# Substitutions in a Minibinder for RuvC from Aquificota

The target is RuvC, a crossover junction endodeoxyribonuclease from Aquificota.

Target sequence: MVLGIDPGSICMGYAILSFQQVRLASGTLKLGKKRSLAEKTAAVFTLVKALIQEHGVQEVAMEEFFYHKDPRALARISHCRGAAMAAAALEGIPVFEYSPMDVKKAVVGYGHATKEQVAWMLRQTFSLPDKLSPDETDALAVALCHLTQQHRLELLGQGC

Starting binder sequence: SDARAAEVLSVLIMQARMQVKGQRMAKGNGVTPDDVLDTVEMLQEKLSAAENSPAYAGQADLIEELGELVKQAEELLEEMMQ

The predicted pose of the binder on its target:
């Protein structure tokens, strides 16, 4: 099982993808604007730990984050990312990060795709309902990116 | 194992279908010939690796399917170069 995570300052998306490419679960954690940073990081840590334990997660994937125009939002997102990583580390689960361009290339074949194009491709590929939230599709996209990268390395004779 | 080999090839086939479809849909809208060439080269390398590996010898049907997707990627590249 691969757990994809899309941490945000207001909402966190998650998706669990099997190695057979089946979406097993997805959802969002609403962090809200009114929670303290400590409360947000605790909620993220608790959810990620629970998802790892409940679904037998073996690997965690998340998108790299390099830019936000609001430095306070960047700091909050970074702390939530750290909470997710800490939960995975304490469960003995490796964490992998992917650039937004790599995620888009993996899903739709070019790095300048829109989020809408990525979401559409995922809905077609997994026969997903149209009501899946953008946070969930972003989390599924990074999980799929990870799955394709790991199987690519295995096919090439364990170049890793 | 045969089950693991089939799993690896099935993921690659899914990725190939997604990339070729995504690039065809975005043809003329930000997809470049270099994007498609990267896909062609990646798929050709993976097809050659599978064809030449004893670990994948039992997967002829999936290797054939991958070969068809390589041809589709090559056709898209040719269309963009015209």
């Amino acid at each position: 099982m691969v757990l994809g995570i899309d941490p945000g300052s207001i909402c966190m998306g998650y998706a669990i993808l099997s190695f057979q490419q089946v979406r097993l679960a997805s959802g969002t954690l609403k962090l809200g604007k009114k929670r303290s940073l400590a409360e947000k990081t605790a909620a993220v840590f608790t959810l990620v730990k629970a998802l790892i334990q409940e679904h037998g997660v073996q690997e965690v994937a998340m998108e790299e984050f390099f830019y936000h125009k609001d430095p306070r939002a960047l700091a909050r997102i970074s702390h939530c990312r750290g909470a997710a990583m800490a939960a995975a580390a304490l469960e003995g689960i490796p964490v992998f990060e992917y650039s937004p361009m790599d995620v888009k290339k993996a899903v739709v074949g070019y790095g300048h795709a829109t989020k809408e194009q990525v979401a559409w491709m995922l809905r077609q590929t997994f026969s997903l309902p149209d009501k899946l939230s953008p946070d969930e599709t972003d989390a599924l996209a990074v999980a799929l990116c990870h799955l394709t990268q790991q199987h690519r390395l295995e096919l090439l004779g364990q170049g890793c | 194992s045969d089950a693991r080999a089939a799993e690896v090839l099935s993921v690659l086939i899914m990725q190939a279908r997604m990339q070729v479809k995504g690039q065809r849909m975005a043809k003329g809208n930000g997809v470049t010939p270099d994007d498609v060439l990267d896909t062609v080269e990646m798929l050709q390398e993976k097809l050659s690796a599978a064809e030449n590996s004893p670990a994948y010898a039992g997967q002829a049907d999936l290797i054939e399917e991958l070969g068809e997707l390589v041809k589709q990627a090559e056709e898209l590249l040719e269309e963009m170069m015209q």

The structures and the changes in binding described here all come from a computational model; none of them was measured.

1. Following M18F, the target was predicted to be bound worse than by the baseline, which here was the starting design. Position 18 is in the binder's first helix, where Met18 touched the target's Val107, Met121, Thr125 and Leu144. Phe18 kept Met121 and Thr125 and added Gln124, but lost Val107 and Leu144. Nearby, the binder's Val11 and Met14 also gave up contacts. A likely reason is that a rigid aromatic ring fits this nonpolar patch less well than methionine's slender, flexible chain. The baseline was unchanged.

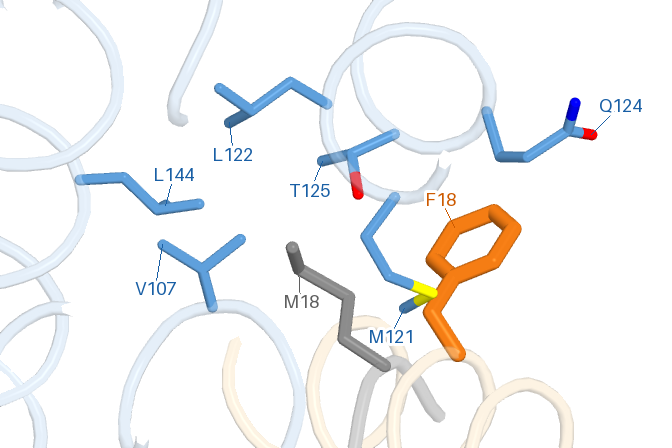
Close-up of M18F, with the old side chain in gray, the new one in orange and target residues, including Val107, Met121, Thr125 and Leu144, in blue. The close-ups each come from a single predicted structure, whose polar contacts are dashed; some don't hold up in repeat predictions, and the text doesn't count them.

2. With M18Y in place, the binder plausibly bound the target far worse, according to the model. The same methionine was replaced, this time by an aromatic residue carrying a hydroxyl group. The model settled on no dependable arrangement of the two proteins, so there are no new contacts to compare with the old ones. The inference is that tyrosine brings both a bulky ring and a polar group to a mostly nonpolar patch. Met18 stayed in the baseline.

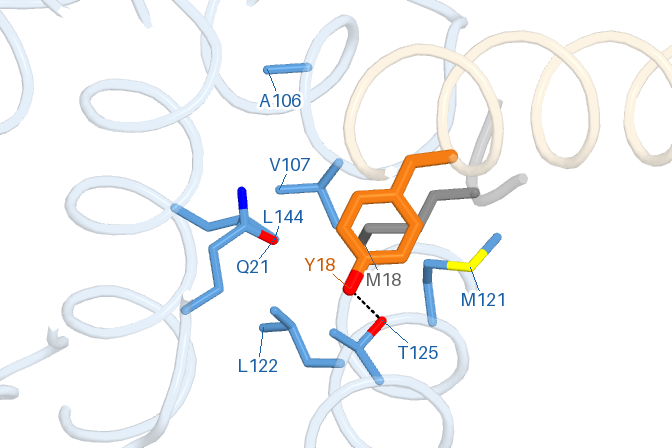
Close-up of M18Y, drawn with target residues including Val107, Met121, Thr125 and Leu144.

3. Comment on V8Q: it seemed to hurt predicted binding badly. Val8 lies in helix 1, toward the start of the binder, and it touched the target's His151 and Glu154. Once again the model gave no reliable placement, so the fate of those two contacts is unknown. Glutamine is longer than valine and polar, and a plausible reading is that this position prefers a compact, nonpolar side chain. Val8 was kept.

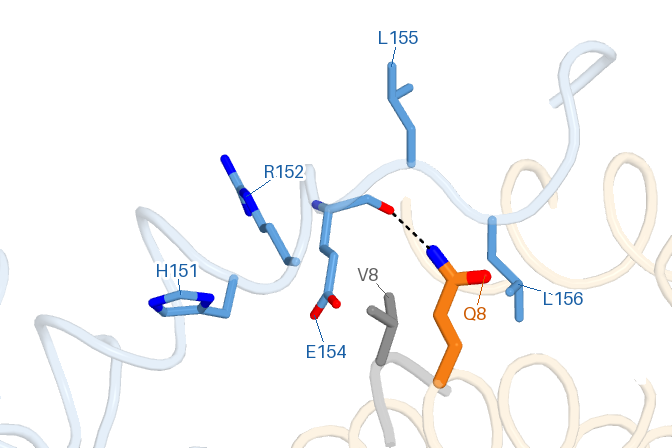
Close-up of V8Q, drawn with target residues including His151, Glu154 and Leu155.

4. Where E7K was made, the binder's predicted affinity slipped. Glu7, in helix 1, had touched the target's Phe19 and hydrogen-bonded to its Gln20. Lys7 still touched Gln20 but lost the hydrogen bond and the contact with Phe19. The change was felt nearby too: the binder's Arg4 lost its salt bridge with the target's Glu154, and Val8 moved off His151 and Glu154 and onto Leu156. Reversing the charge at position 7 may have unsettled this end of the helix. Glu7 remained in the baseline.

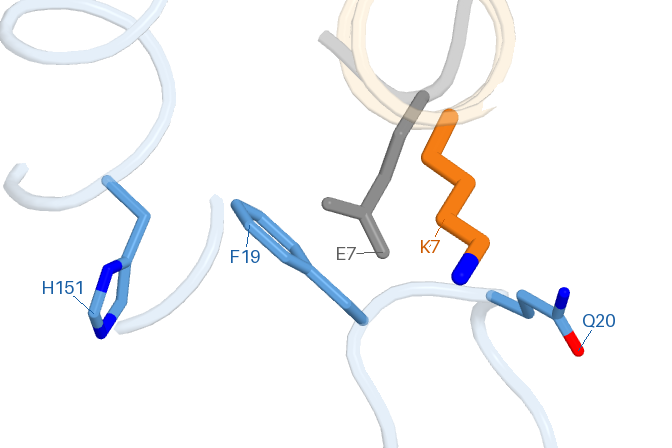
Close-up of E7K, drawn with the target's Phe19, Gln20 and His151.

5. A26V and M42Q, made together, appeared beneficial to predicted binding. Position 26 is near the end of helix 1, where Ala26 touched the target's Tyr110; Val26 kept that contact and added Gln117. Position 42, in helix 2, had no steady target contact before or after. Elsewhere, the backbones of the binder's Gln23 and Gly30 gained hydrogen bonds to Val108 and Tyr110. Valine's larger nonpolar surface may suit the tyrosine ring, but the pair was tested only as a pair, so neither substitution can claim the gain. Both were carried forward in a new baseline.

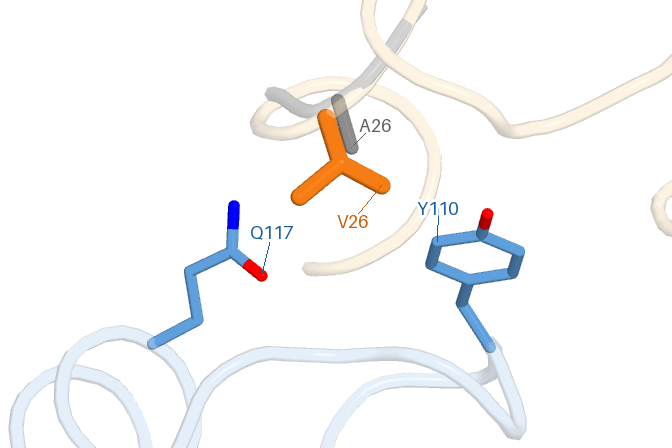
Close-up of A26V, drawn with the target's Tyr110 and Gln117.

6. Versus the baseline, the T39V variant was probably the stronger binder, by the model's prediction. Thr39, in helix 2, had no steady contact with the target. Val39 touched Lys105 and Gly109, and the neighboring Asp38 of the binder formed a salt bridge with Lys105. Some contacts were lost in exchange, including those of Met25 and Val26 with Gln117. Since this substitution was made alone, the predicted gain belongs to it, and valine's nonpolar surface probably helps it pack here. T39V joined the baseline.

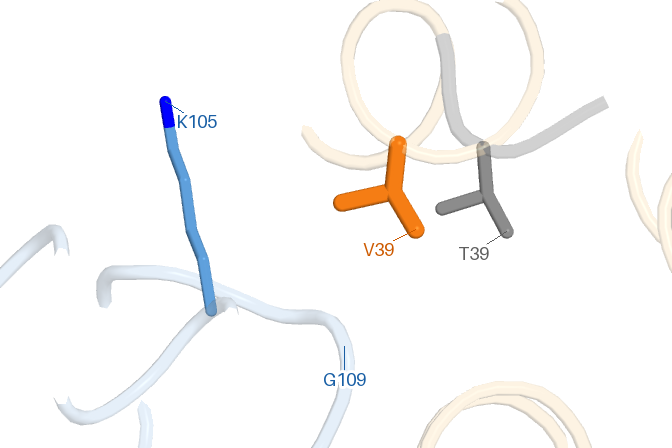
Close-up of T39V, drawn with the target's Lys105 and Gly109.

7. Following M18L, the target was expected to be bound worse than by the baseline. Leucine is nonpolar like methionine, so this round tested shape more than polarity. Leu18 held on to Met121 and Thr125 and picked up Phe126, but Val107 and Leu144 were lost, as they were with phenylalanine. The binder's Gln15 also lost its hydrogen bond to the backbone of Ala106. Being nonpolar was apparently not enough, and leucine's shorter, branched side chain may not replace methionine's reach. Met18 stayed.

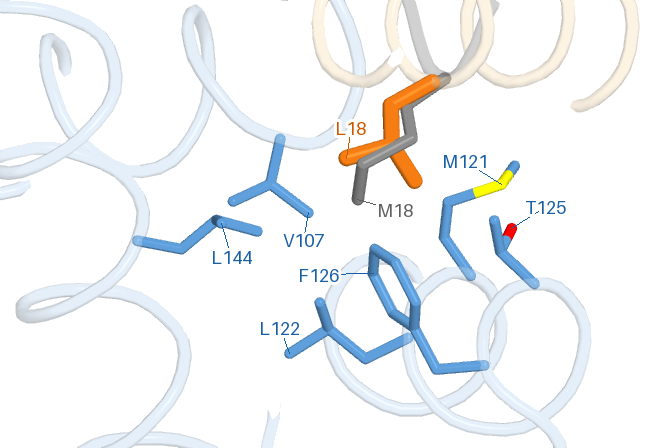
Close-up of M18L, drawn with target residues including Val107, Met121, Thr125, Phe126 and Leu144.

8. With V11S and K46N in place, the binder plausibly bound the target better, in the model's estimate. Val11, in helix 1, had touched Phe19, Leu147, Thr148 and His151. Ser11 made fewer contacts, with Gln21 and His151, but hydrogen-bonded to His151. In helix 2, Lys46 had sat against the target's Arg152 and Leu155; Asn46 kept both contacts and added a hydrogen bond to Arg152. Removing a positive charge from beside an arginine is a sensible explanation, though the two substitutions were not separated and the credit stays shared. Both entered the baseline.

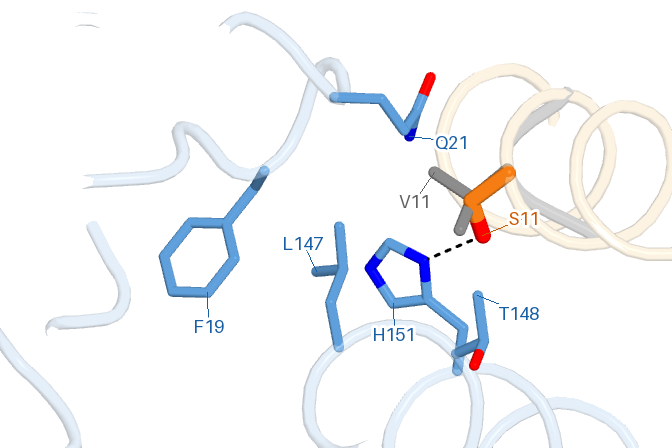
Close-up of V11S, drawn with target residues including Phe19, Gln21, Thr148 and His151.

9. Comment on M18T: it seemed to hurt predicted binding. Thr18 formed a hydrogen bond to the backbone of the target's Val107 and still touched Met121, but the contacts with Thr125 and Leu144 disappeared. Further along helix 1, Glu7 lost Phe19, while Ser11 exchanged its packing against Gln21 for a hydrogen bond to it. The likely lesson is that a small, partly polar side chain fills less of this patch, and one new hydrogen bond did not make up for that. The baseline kept Met18.

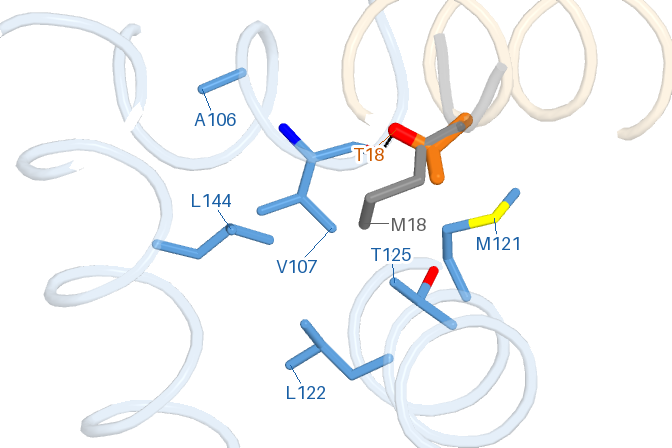
Close-up of M18T, drawn with target residues including Val107, Met121, Thr125 and Leu144.

10. Where N46M and L76I were made, the binder's predicted affinity was preserved, at about the baseline level. Met46 still touched the target's Arg152 and Leu155 but gave up asparagine's hydrogen bond to Arg152. Position 76, in helix 3, had no steady target contact with either side chain. Methionine's nonpolar contact may have offset the missing hydrogen bond, although a paired test cannot show this. Neither substitution was carried forward.

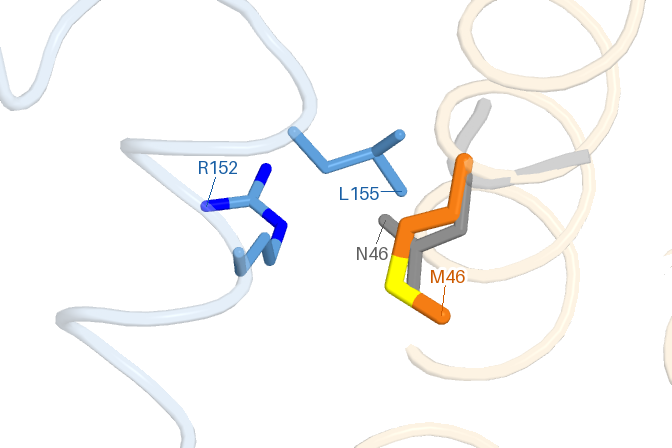
Close-up of N46M, drawn with the target's Arg152 and Leu155.

11. S11N and G22R, made together, appeared strongly detrimental to predicted binding. Ser11 had touched Gln21 and His151 and hydrogen-bonded to His151. Gly22, also in helix 1, made only marginal contact with Val108 and Met121. The model offered no trustworthy pose for the double variant, so neither new side chain can be assigned contacts. Arginine puts a long, charged side chain where glycine has none, which could well cause crowding, but the larger residue at position 11 may share the blame. The baseline kept Ser11 and Gly22.

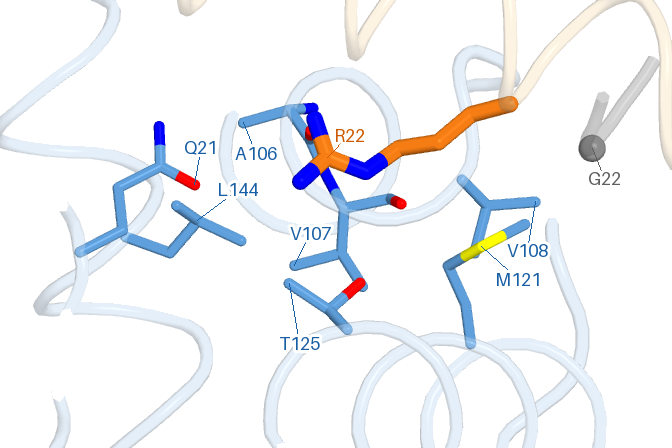
Close-up of G22R, drawn with target residues including Val107, Val108, Met121 and Thr125.

12. Versus the baseline, the variant with E7Y and N46D was probably an equally good binder, as modelled. Tyr7 kept both the packing and the hydrogen bond with the target's Gln20 but lost Phe19. Asp46 stayed against Arg152 and Leu155 and formed a salt bridge with Arg152, while the binder's Glu45 lost its own salt bridge to that same arginine. One acidic partner seems to have taken over from another, which may be why the extra charge brought no visible gain. The baseline was unchanged.

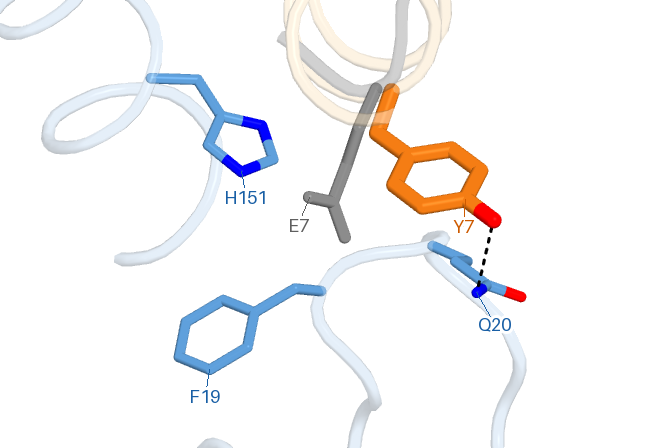
Close-up of E7Y, drawn with the target's Phe19, Gln20 and His151.

13. Following E51Q, the target was predicted to be bound about as well as by the baseline. Position 51 is in helix 2 and had no steady target contact as glutamate or as glutamine, and no contact changed elsewhere. The substitution removes a negative charge, but with no target residue nearby, there was probably little for that charge to affect. Glu51 was retained.

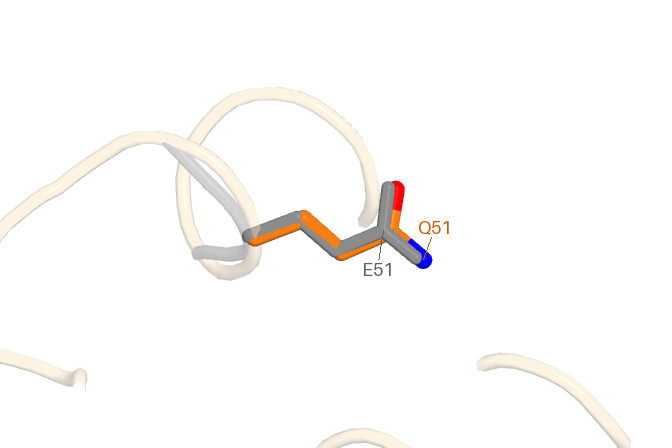
Close-up of E51Q, where no target residue is close enough to be drawn.

14. With N46E in place, the binder plausibly bound the target about the same, by prediction. Glu46 touched Arg152 and Leu155 as asparagine had, and replaced the hydrogen bond to Arg152 with a salt bridge. Beside it, the binder's Gln42 exchanged its packing against Arg152 for a hydrogen bond made by its backbone. This single substitution isolates the point: an acidic side chain suits the arginine, yet appears to offer no clear advantage over neutral asparagine. Asn46 stayed.

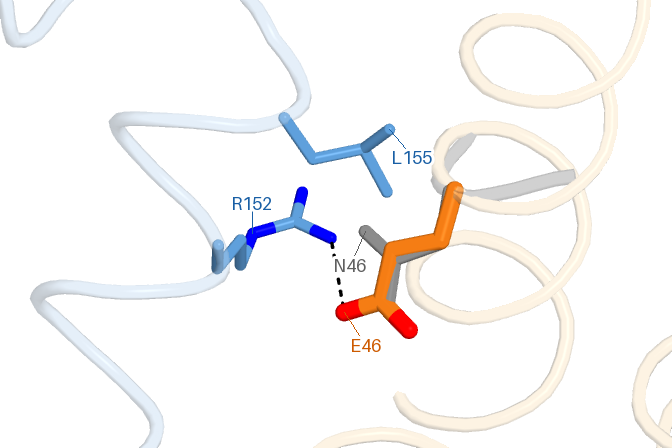
Close-up of N46E, drawn with the target's Arg152 and Leu155.

15. Comment on Q19D and V26Q: together they seemed to hurt predicted binding badly. Gln19, in helix 1, had hydrogen-bonded to the backbone of Lys105 and touched Gly109. Asp19 hydrogen-bonded to the backbone of Gly109 instead. Gln26 kept Tyr110 and gained both packing and a hydrogen bond with Gln117. Meanwhile, the Asp38 salt bridge with Lys105 and Gln15's hydrogen bond to the backbone of Ala106 were lost. Aspartate's shorter side chain may explain the lost link to Lys105, but the pair leaves the cause open. Gln19 and Val26 remained.

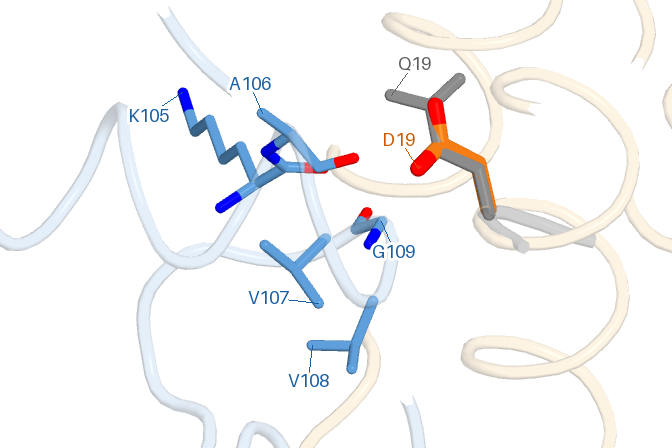
Close-up of Q19D, drawn with target residues including Lys105, Val108 and Gly109.

16. Where G30F was made, the binder's predicted affinity was preserved, close to the baseline. Gly30 sits in the loop after helix 1 and made only slight contact with the target's Tyr110. Phe30 packed against that tyrosine, one aromatic ring meeting another. At the same time, Glu7 lost its hydrogen bond to Gln20 and Ser11 lost its packing on Gln21. Those losses may have cancelled the new contact, though the contacts alone do not settle it. Gly30 was kept.

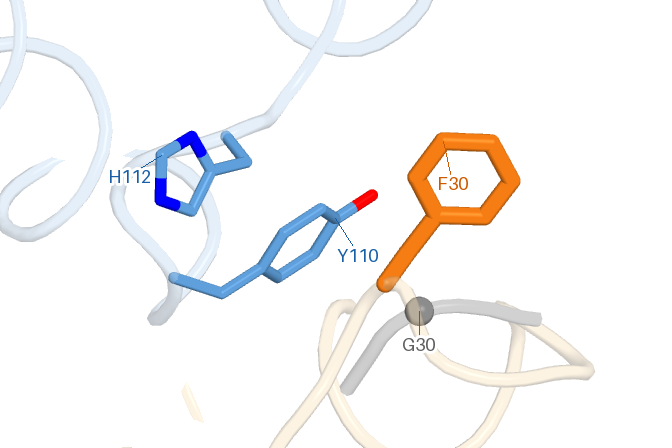
Close-up of G30F, drawn with the target's Tyr110 and His112.

17. V26T and A50N, made together, appeared detrimental to predicted binding. Thr26 still touched Tyr110, as valine had, and position 50, in helix 2, made only marginal contact with Leu155 before and after. Farther off, Leu9 lost Leu155, and Ser11 and Met14 both lost Gln21. Threonine is close to valine in size but carries a polar hydroxyl, which may suit the tyrosine less well; asparagine at position 50 could equally have contributed. Val26 and Ala50 stayed in the baseline.

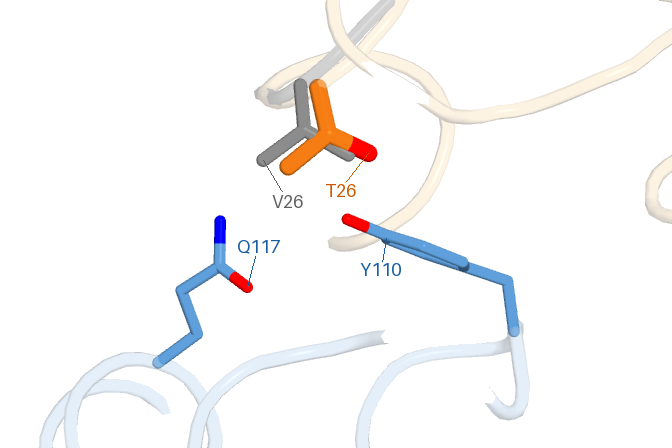
Close-up of V26T, drawn with the target's Tyr110 and Gln117.

The best design overall was therefore the baseline set in round 8. It carries V11S, A26V, T39V, M42Q and K46N, and its binding is predicted to be far better than that of the starting design.

Final binder sequence: SDARAAEVLSSLIMQARMQVKGQRMVKGNGVTPDDVLDVVEQLQENLSAAENSPAYAGQADLIEELGELVKQAEELLEEMMQ

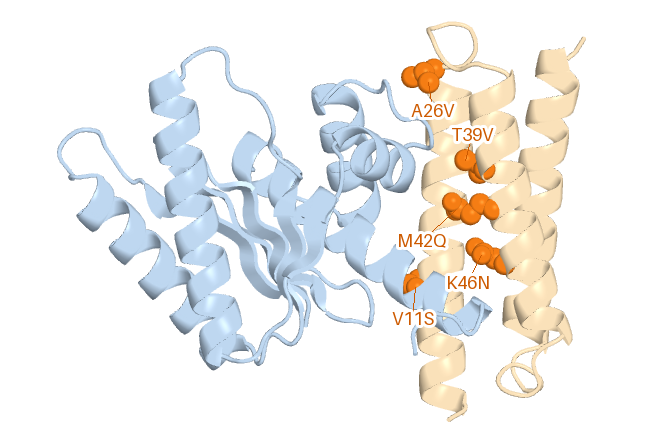
The whole final complex, with the target in pale blue, the binder in pale orange, and the side chains that differ from the start shown as orange spheres.

What does this target want from a binder? The predictions favor a first helix that supplies most of the contacts, supported by a second helix reaching Lys105, Gly109, Arg152 and Leu155.

Position 18 gives the clearest lesson. The patch formed by Val107, Met121, Thr125 and Leu144 favors methionine: phenylalanine, tyrosine, leucine and threonine were all predicted to be worse. Long, flexible and nonpolar is the best description of what fits. Position 8, facing His151 and Glu154, favors valine over glutamine, on the evidence of one substitution.

Near Tyr110, position 26 seems to favor valine. The polar replacements glutamine and threonine both appeared in weaker variants, but always with a partner, so this remains tentative. At position 39, valine is the better supported choice, since it was tested alone and gained contact with Lys105 and Gly109.

Beside Arg152, position 46 tolerates asparagine, glutamate and probably methionine or aspartate. Lysine is best avoided there, though its replacement was tested only alongside V11S. At position 11, small, polar serine belongs to the best design, while asparagine appeared only in a much weaker pair. At position 7, lysine is disfavored; glutamate serves well, and tyrosine may be acceptable.

Finally, the predictions advise caution with a large charged residue at position 22 and with aspartate at position 19, though neither was tested alone. They also suggest that adding a contact is not enough: Phe30 gained one without a predicted improvement. A new contact should be weighed against those lost elsewhere.